# Fitting a minibinder to the MGS-like domain of carbamoyl phosphate synthase

How do you cover a patch of leucine and phenylalanine side chains while satisfying the polar groups beside it? Burying hydrocarbon is favorable, but a backbone group or hydroxyl stripped of water needs a new partner. That is the problem on this target, the MGS-like domain of the arginine-specific carbamoyl phosphate synthase large chain from Geobacillus stearothermophilus.

Target sequence: PYLQKKANANEVYVIGNIDAELEAEMTAKQLTIVADVPFSDWVKRDTALAVIDLGKEEGEANKRMTALSRQLLVFTERETLKLFLQALDVDHLDVQPIHGWLEKKKQA

Starting minibinder, 89 residues: SNEKKAKSVARIASAAFAKYDSEEELKKEGEPPVNQVERLVEVFLDISVDDPDFDKFVDRVFEIAIEKYNKEKWKILAKIWNEKKRRRQ

Backbone model:
Amino acid sequence: PYLQKKANANEVYVIGNIDAELEAEMTAKQLTIVADVPFSDWVKRDTALAVIDLGKEEGEANKRMTALSRQLLVFTERETLKLFLQALDVDHLDVQPIHGWLEKKKQA
Amino acid sequence: SNEKKAKSVARIASAAFAKYDSEEELKKEGEPPVNQVERLVEVFLDISVDDPDFDKFVDRVFEIAIEKYNKEKWKILAKIWNEKKRRRQ
Repeated sequence: PYLQKKANANEVYVIGNIDAELEAEMTAKQLTIVADVPFSDWVKRDTALAVIDLGKEEGEANKRMTALSRQLLVFTERETLKLFLQALDVDHLDVQPIHGWLEKKKQA
Repeated sequence: SNEKKAKSVARIASAAFAKYDSEEELKKEGEPPVNQVERLVEVFLDISVDDPDFDKFVDRVFEIAIEKYNKEKWKILAKIWNEKKRRRQ
């Protein structure tokens, strides 16, 4: 369901390195770490979701800015990335009717 | 619940925006930080930007963030977000 609704937006481009724990967690959340694709080609895909640059590589700032301008997620802090990954599994991301939530807000 | 998901988005985005040292630095970024919030809403609330209620979910994230997190940074982003909403009409 998540993949279908997001036009299969599940690809993550890693600048530099990530540890095996994060890699395993991303795989468990059905995210695909992209390999052997030039950034300029990858960033244009409908499946592109996020750029990860935990080292904040100075020579890679253009890639981070390009991703931001294309409305992709950019993670430069390990803790922020972990919060994102943990939140992906909270309610299994199943679709729920949102009318009740919006109606309750309006009534308040 | 959707309220819990909106709180998660506000927390994640606030953590991501801690790197901006000043309000001027955040203003310089323009729309990209707001685009981050929108993308997080799409992901966590499982809603398309084309959904007529999308903007209301983003509004809720901003309300939570202003209340619970860095009010001044989020007010700057809210101005940019409101301008973006107007352009879509």

All structures and effects on binding here are computed, not measured. Each mutant is built on and compared with the baseline, the best design so far. Mutations are always in the binder.

## E3M/R11F/D53F

Binder E3 hydrogen-bonds to target W101, R11 grazes target L83, and D53 rests on target L102. Making all three hydrophobic is predicted to impair binding severely. No reliable complex emerges, so contacts cannot tell us which mutation is responsible.

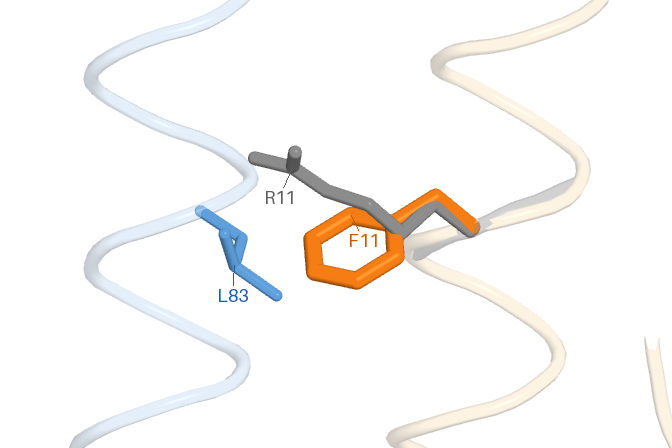
R11F overlaid on the baseline pose near target L83, with the old side chain gray, the new one orange and target residues blue. Throughout, dashed lines are the polar contacts of just the one model drawn; the description keeps to bonds found in a majority of the models.

## L40V/E42D

Both mutations shorten a side chain: L40 lies against target L73 and F84, and E42 forms a salt bridge with target K6. The mutant scores far below the baseline and cannot be placed with confidence. Lost reach at either position is a plausible cause.

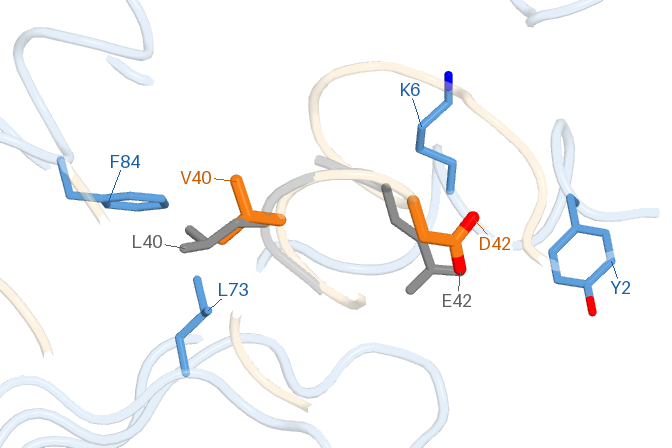
L40V/E42D with target Y2, K6, L73 and F84.

## N35Y/F44W

Here two side chains grow: N35, which touches target Q71, and F44, which meets target F84, A87 and L88. Predicted affinity falls sharply, leaving the binding mode uncertain. Either new ring may be too bulky for its place.

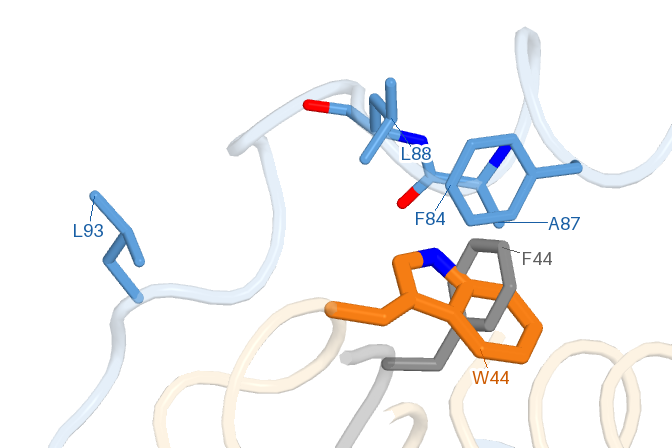
F44W with target F84, A87, L88 and L93.

## V43A

Binder V43 contacts target Y2, and alanine removes two of its methyl groups. This is computed to be strongly unfavorable. There is no dependable pose to inspect, but the single mutation suggests that position 43 needs more hydrophobic bulk than alanine offers.

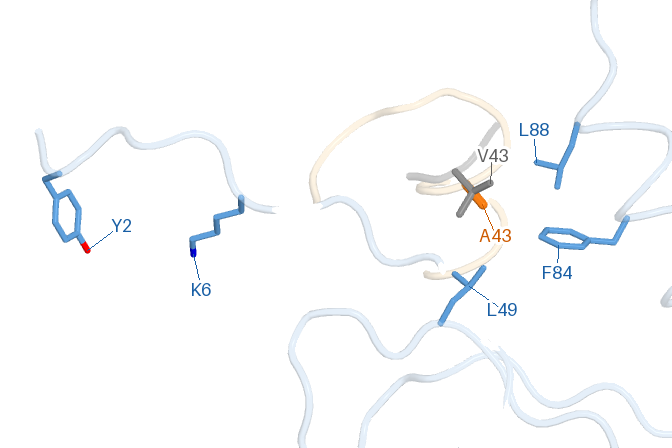
V43A with target Y2, K6, L49, F84 and L88.

## D46G/D53E

Binder loop residue D46 touches target K5 and V95, while D53 meets target L102. Predicted binding is essentially unchanged, and the baseline stays. Neither new residue holds a steady contact, and binder R60 leaves target W101, so these interactions probably contribute little.

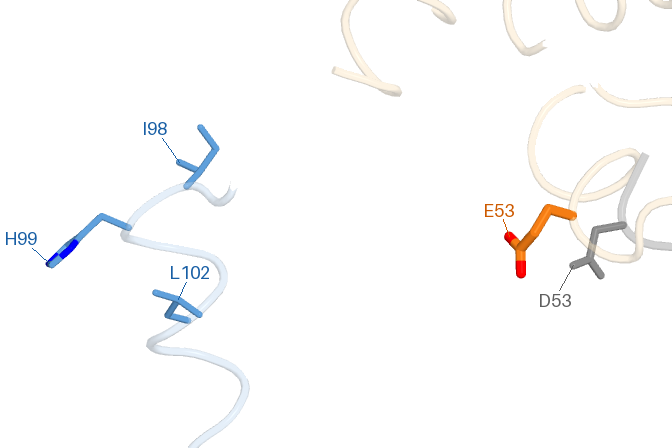
D53E with target I98, H99 and L102.

## K19T/V43L

Binder K19 only brushes target T76, and V43 sits against target Y2. The mutant scores about level with the baseline and is not kept. In a shifted pose, T19 hydrogen-bonds to target R64, L43 meets target W101, and binder I12 trades target L83 and F84 for F75 and T80. Gains and losses seem to cancel.

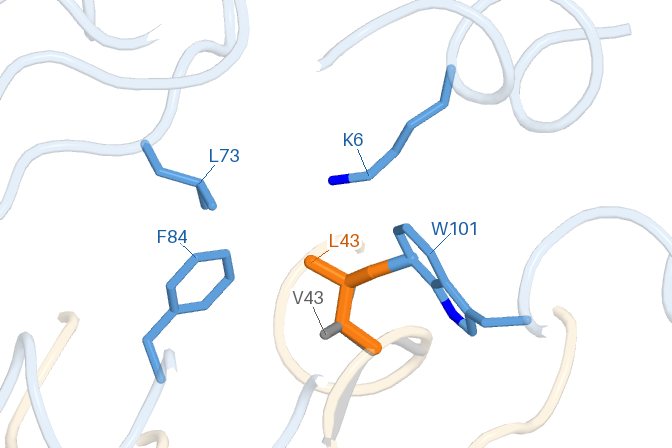
V43L with target K6, L73, F84 and W101, the old binder overlaid on the new pose.

## S1L/K84L

Binder S1 has no stable target contact, and K84 lightly touches target Q71. With leucine at both, predicted binding is reduced. No reliable pose results, and the sparse original contacts do not explain the loss.

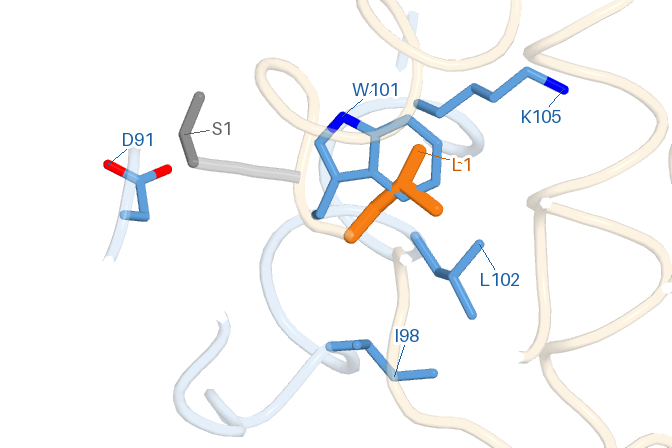
S1L overlaid on the baseline pose, with target D91, I98, W101, L102 and K105.

## F44V

Valine replaces the ring on binder helix 3 that contacts target F84, A87 and L88. Predicted affinity rises sharply, making this the new baseline.

V44 keeps target F84 and A87 but gives up L88. The binder repositions: its V43 reaches target F84 and its K5 forms a salt bridge with target D89, while N2 and E3 leave target W101 and P32 leaves target L68. The likely explanation is that phenylalanine is too large here, and a smaller side chain lets its neighbors seat better.

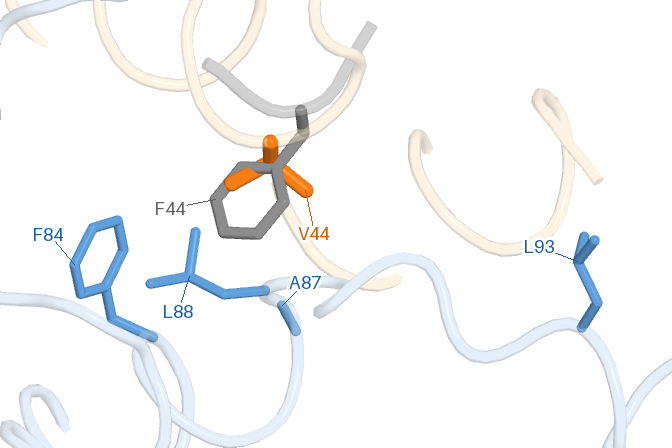
F44V with target F84, A87, L88 and L93.

## K4R/A15N/D46G

In this baseline, A15 rests on target T80, while K4 and D46 have no steady partner. The combination is predicted to improve binding, and all three mutations carry forward.

N15 hydrogen-bonds to both the side chain and backbone of target T80 and also touches L83. R4 and G46 make no lasting contact, and a pose shift brings binder N2 and F57 onto target W101. An amide suits a hydroxyl at the edge of a hydrophobic patch, so N15 is a plausible contributor, though its effect is not isolated.

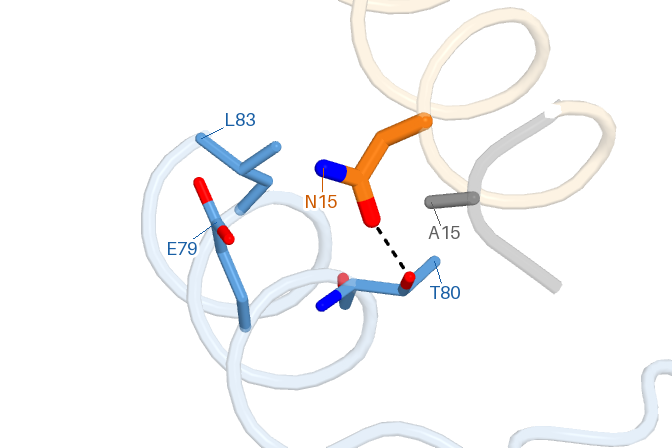
A15N with target E79, T80 and L83.

## A6M/P32Y

Binder A6 touches target W101, and P32 now lacks a stable contact. The mutant scores above the baseline and replaces it.

The pose adjusts, with Y32 lying across target M65 and L68, binder R39 reaching target K6, and M6 holding no steady contact. Tyrosine may help by covering those nonpolar side chains, although removing proline or adding methionine could also affect the binder's helices.

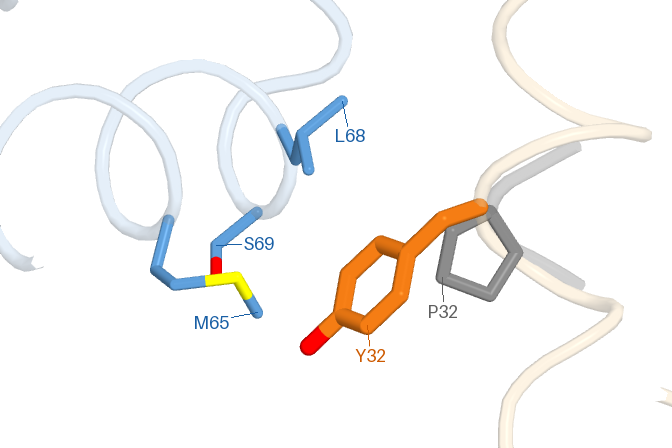
P32Y with target M65, L68 and S69.

## S8A/V44I

Binder S8 skims target A87, and V44 contacts target F84 and A87. The pair is computed to be favorable and becomes the baseline.

Both positions keep their partners as the pose shifts, and binder K19 moves away from the like charge of target K56. Isoleucine may fill space that valine leaves without the bulk of a ring, while alanine generally stabilizes helices better than serine. Either could account for the gain.

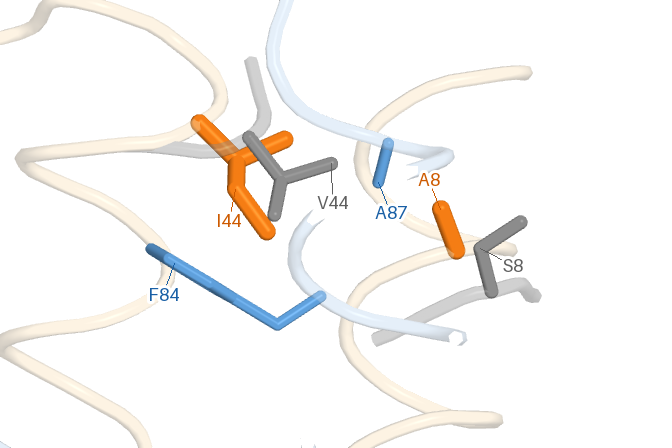
S8A/V44I with target F84 and A87.

## R39Y/L40I

Binder R39 and L40 both lean on target L73, and L40 also meets target F84. Predicted binding is greatly reduced, with no trustworthy pose. Tyrosine may fit poorly, but this also echoes L40V/E42D: both mutants put a β-branched residue at position 40, where leucine's shape may matter.

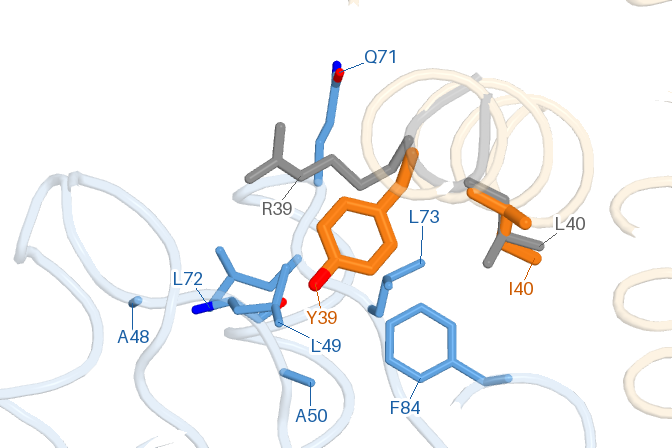
R39Y/L40I overlaid on the baseline pose, with target residues including L49, Q71, L73 and F84.

## R11K/K19A

Binder R11 now lies against target L83, and K19 hydrogen-bonds to target T76. Predicted affinity falls. K11 retains its partner, but A19 cannot make the side-chain hydrogen bond, and binder N15 loses its bond to the target T80 backbone. Weakening this polar edge is the likely cost.

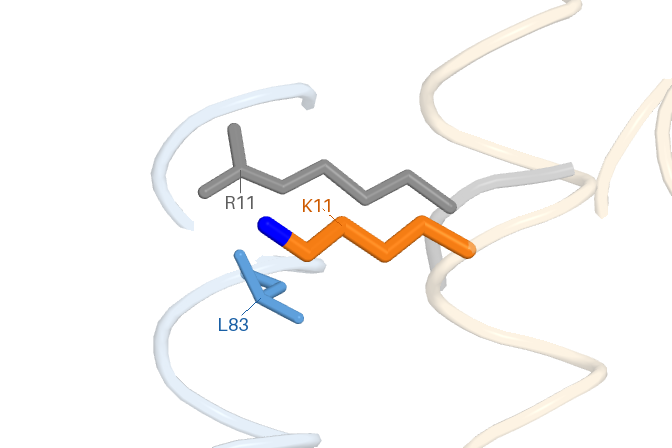
R11K with target L83.

## Y32V/I44F

This mutant shrinks Y32, which covers target M65 and L68, and restores phenylalanine in place of I44, which meets target F84 and A87. It scores below the baseline.

V32 keeps only target L68, while F44 regains target L88. Binder K19 pairs with target E77 but also approaches the like-charged K56. Both lost coverage at 32 and crowding at 44 could contribute, the latter agreeing with F44V.

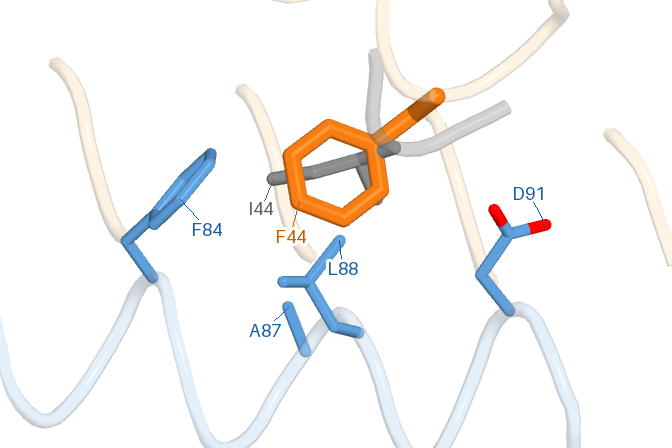
I44F with target F84, A87, L88 and D91.

## N15G/R39A

Binder N15 hydrogen-bonds to target T80 and touches L83, while R39 rests on target L73. Trimming both is predicted to impair binding severely.

G15 hardly reaches target T80, whereas A39 still contacts L73. The shifted pose adds a hydrogen bond from binder N35 to target Q71 and a contact from E42 to target K6, apparently too little to compensate. The lost amide, glycine's flexibility in a helix and the smaller surface at 39 may all matter.

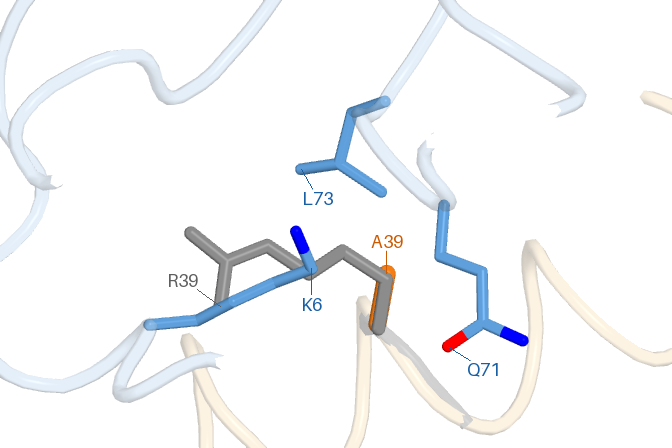
R39A with target K6, Q71 and L73, the old binder overlaid on the new pose.

## R11K/L26F

Binder R11 contacts target L83, and L26 in helix 2 has no steady target partner. Predicted binding is about unchanged, so the baseline stays. K11 still meets target L83, and F26 gains no contact. Lysine seems an adequate substitute, which points toward K19A as the cause of the loss in R11K/K19A.

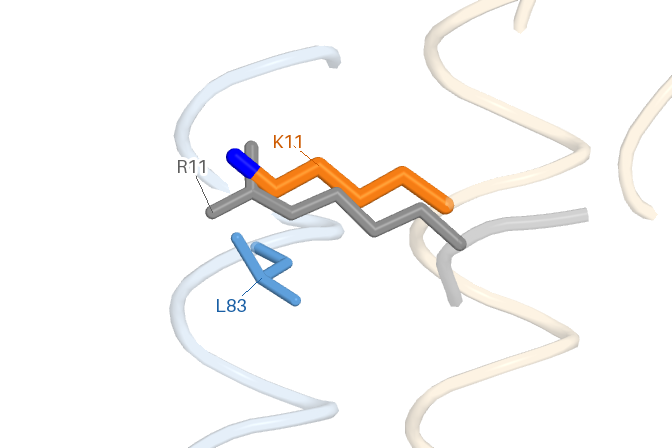
R11K beside target L83.

## I12R/Q36V/L40S

Binder I12 and L40 together cover target L73, L83 and F84, while Q36 hydrogen-bonds to the backbone of target L72 and V74. The triple mutation is computed to be strongly unfavorable, and no reliable complex is found. Each part could hurt: arginine brings charge to a nonpolar patch, valine cannot replace the amide's hydrogen bonds, and serine removes hydrophobic surface.

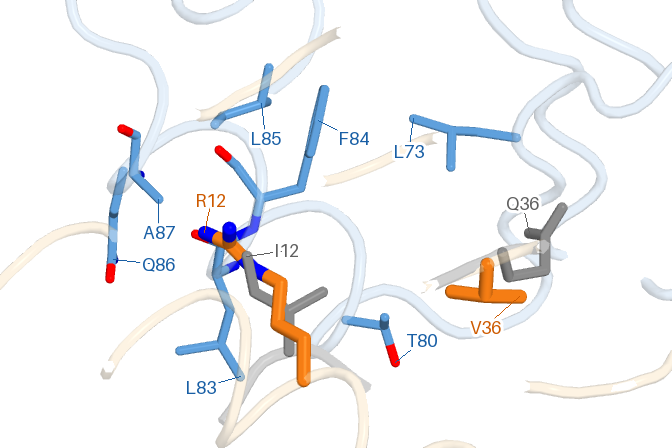
I12R/Q36V overlaid on the baseline pose, with target residues including L73, T80, L83 and F84.

## What this target wants from a binder

The best design in the series is the S8A/V44I mutant. Relative to the start it carries K4R/A6M/S8A/A15N/P32Y/F44I/D46G, with a confidently modelled interface and much stronger predicted binding.

Its sequence: SNERKMKAVARIASNAFAKYDSEEELKKEGEYPVNQVERLVEVILGISVDDPDFDKFVDRVFEIAIEKYNKEKWKILAKIWNEKKRRRQ

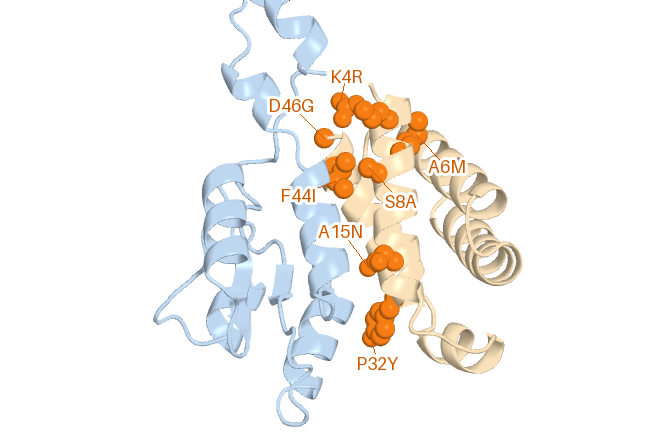
The final complex, with the target pale blue, the binder pale orange and side chains that differ from the start as orange spheres.

The predictions favor an aliphatic center, with binder I12, L40, V43 and I44 gathered around target F84 and extending to L83, L73, L49 and A87. The clearest evidence is at 43, where alanine appears too small, and at 44, where a medium, branched side chain is preferred to an aromatic ring, even though phenylalanine touches more of the target.

Around that center, they favor hydrogen bonds from binder Q36 to the backbone of target L72 and V74, N15 to target T80, and K19 to target T76. The best model also has an aromatic at 32 over target M65 and L68, long side chains at 11 and 39, and binder K5 paired with target D89. These assignments are less certain, resting on combined mutations or on contacts alone.

The predictions argue against bulky rings at 44, shortening or β-branching at 40, charged or small polar residues in the hydrophobic center, and trimming away the hydrogen-bonding side chains at its edge.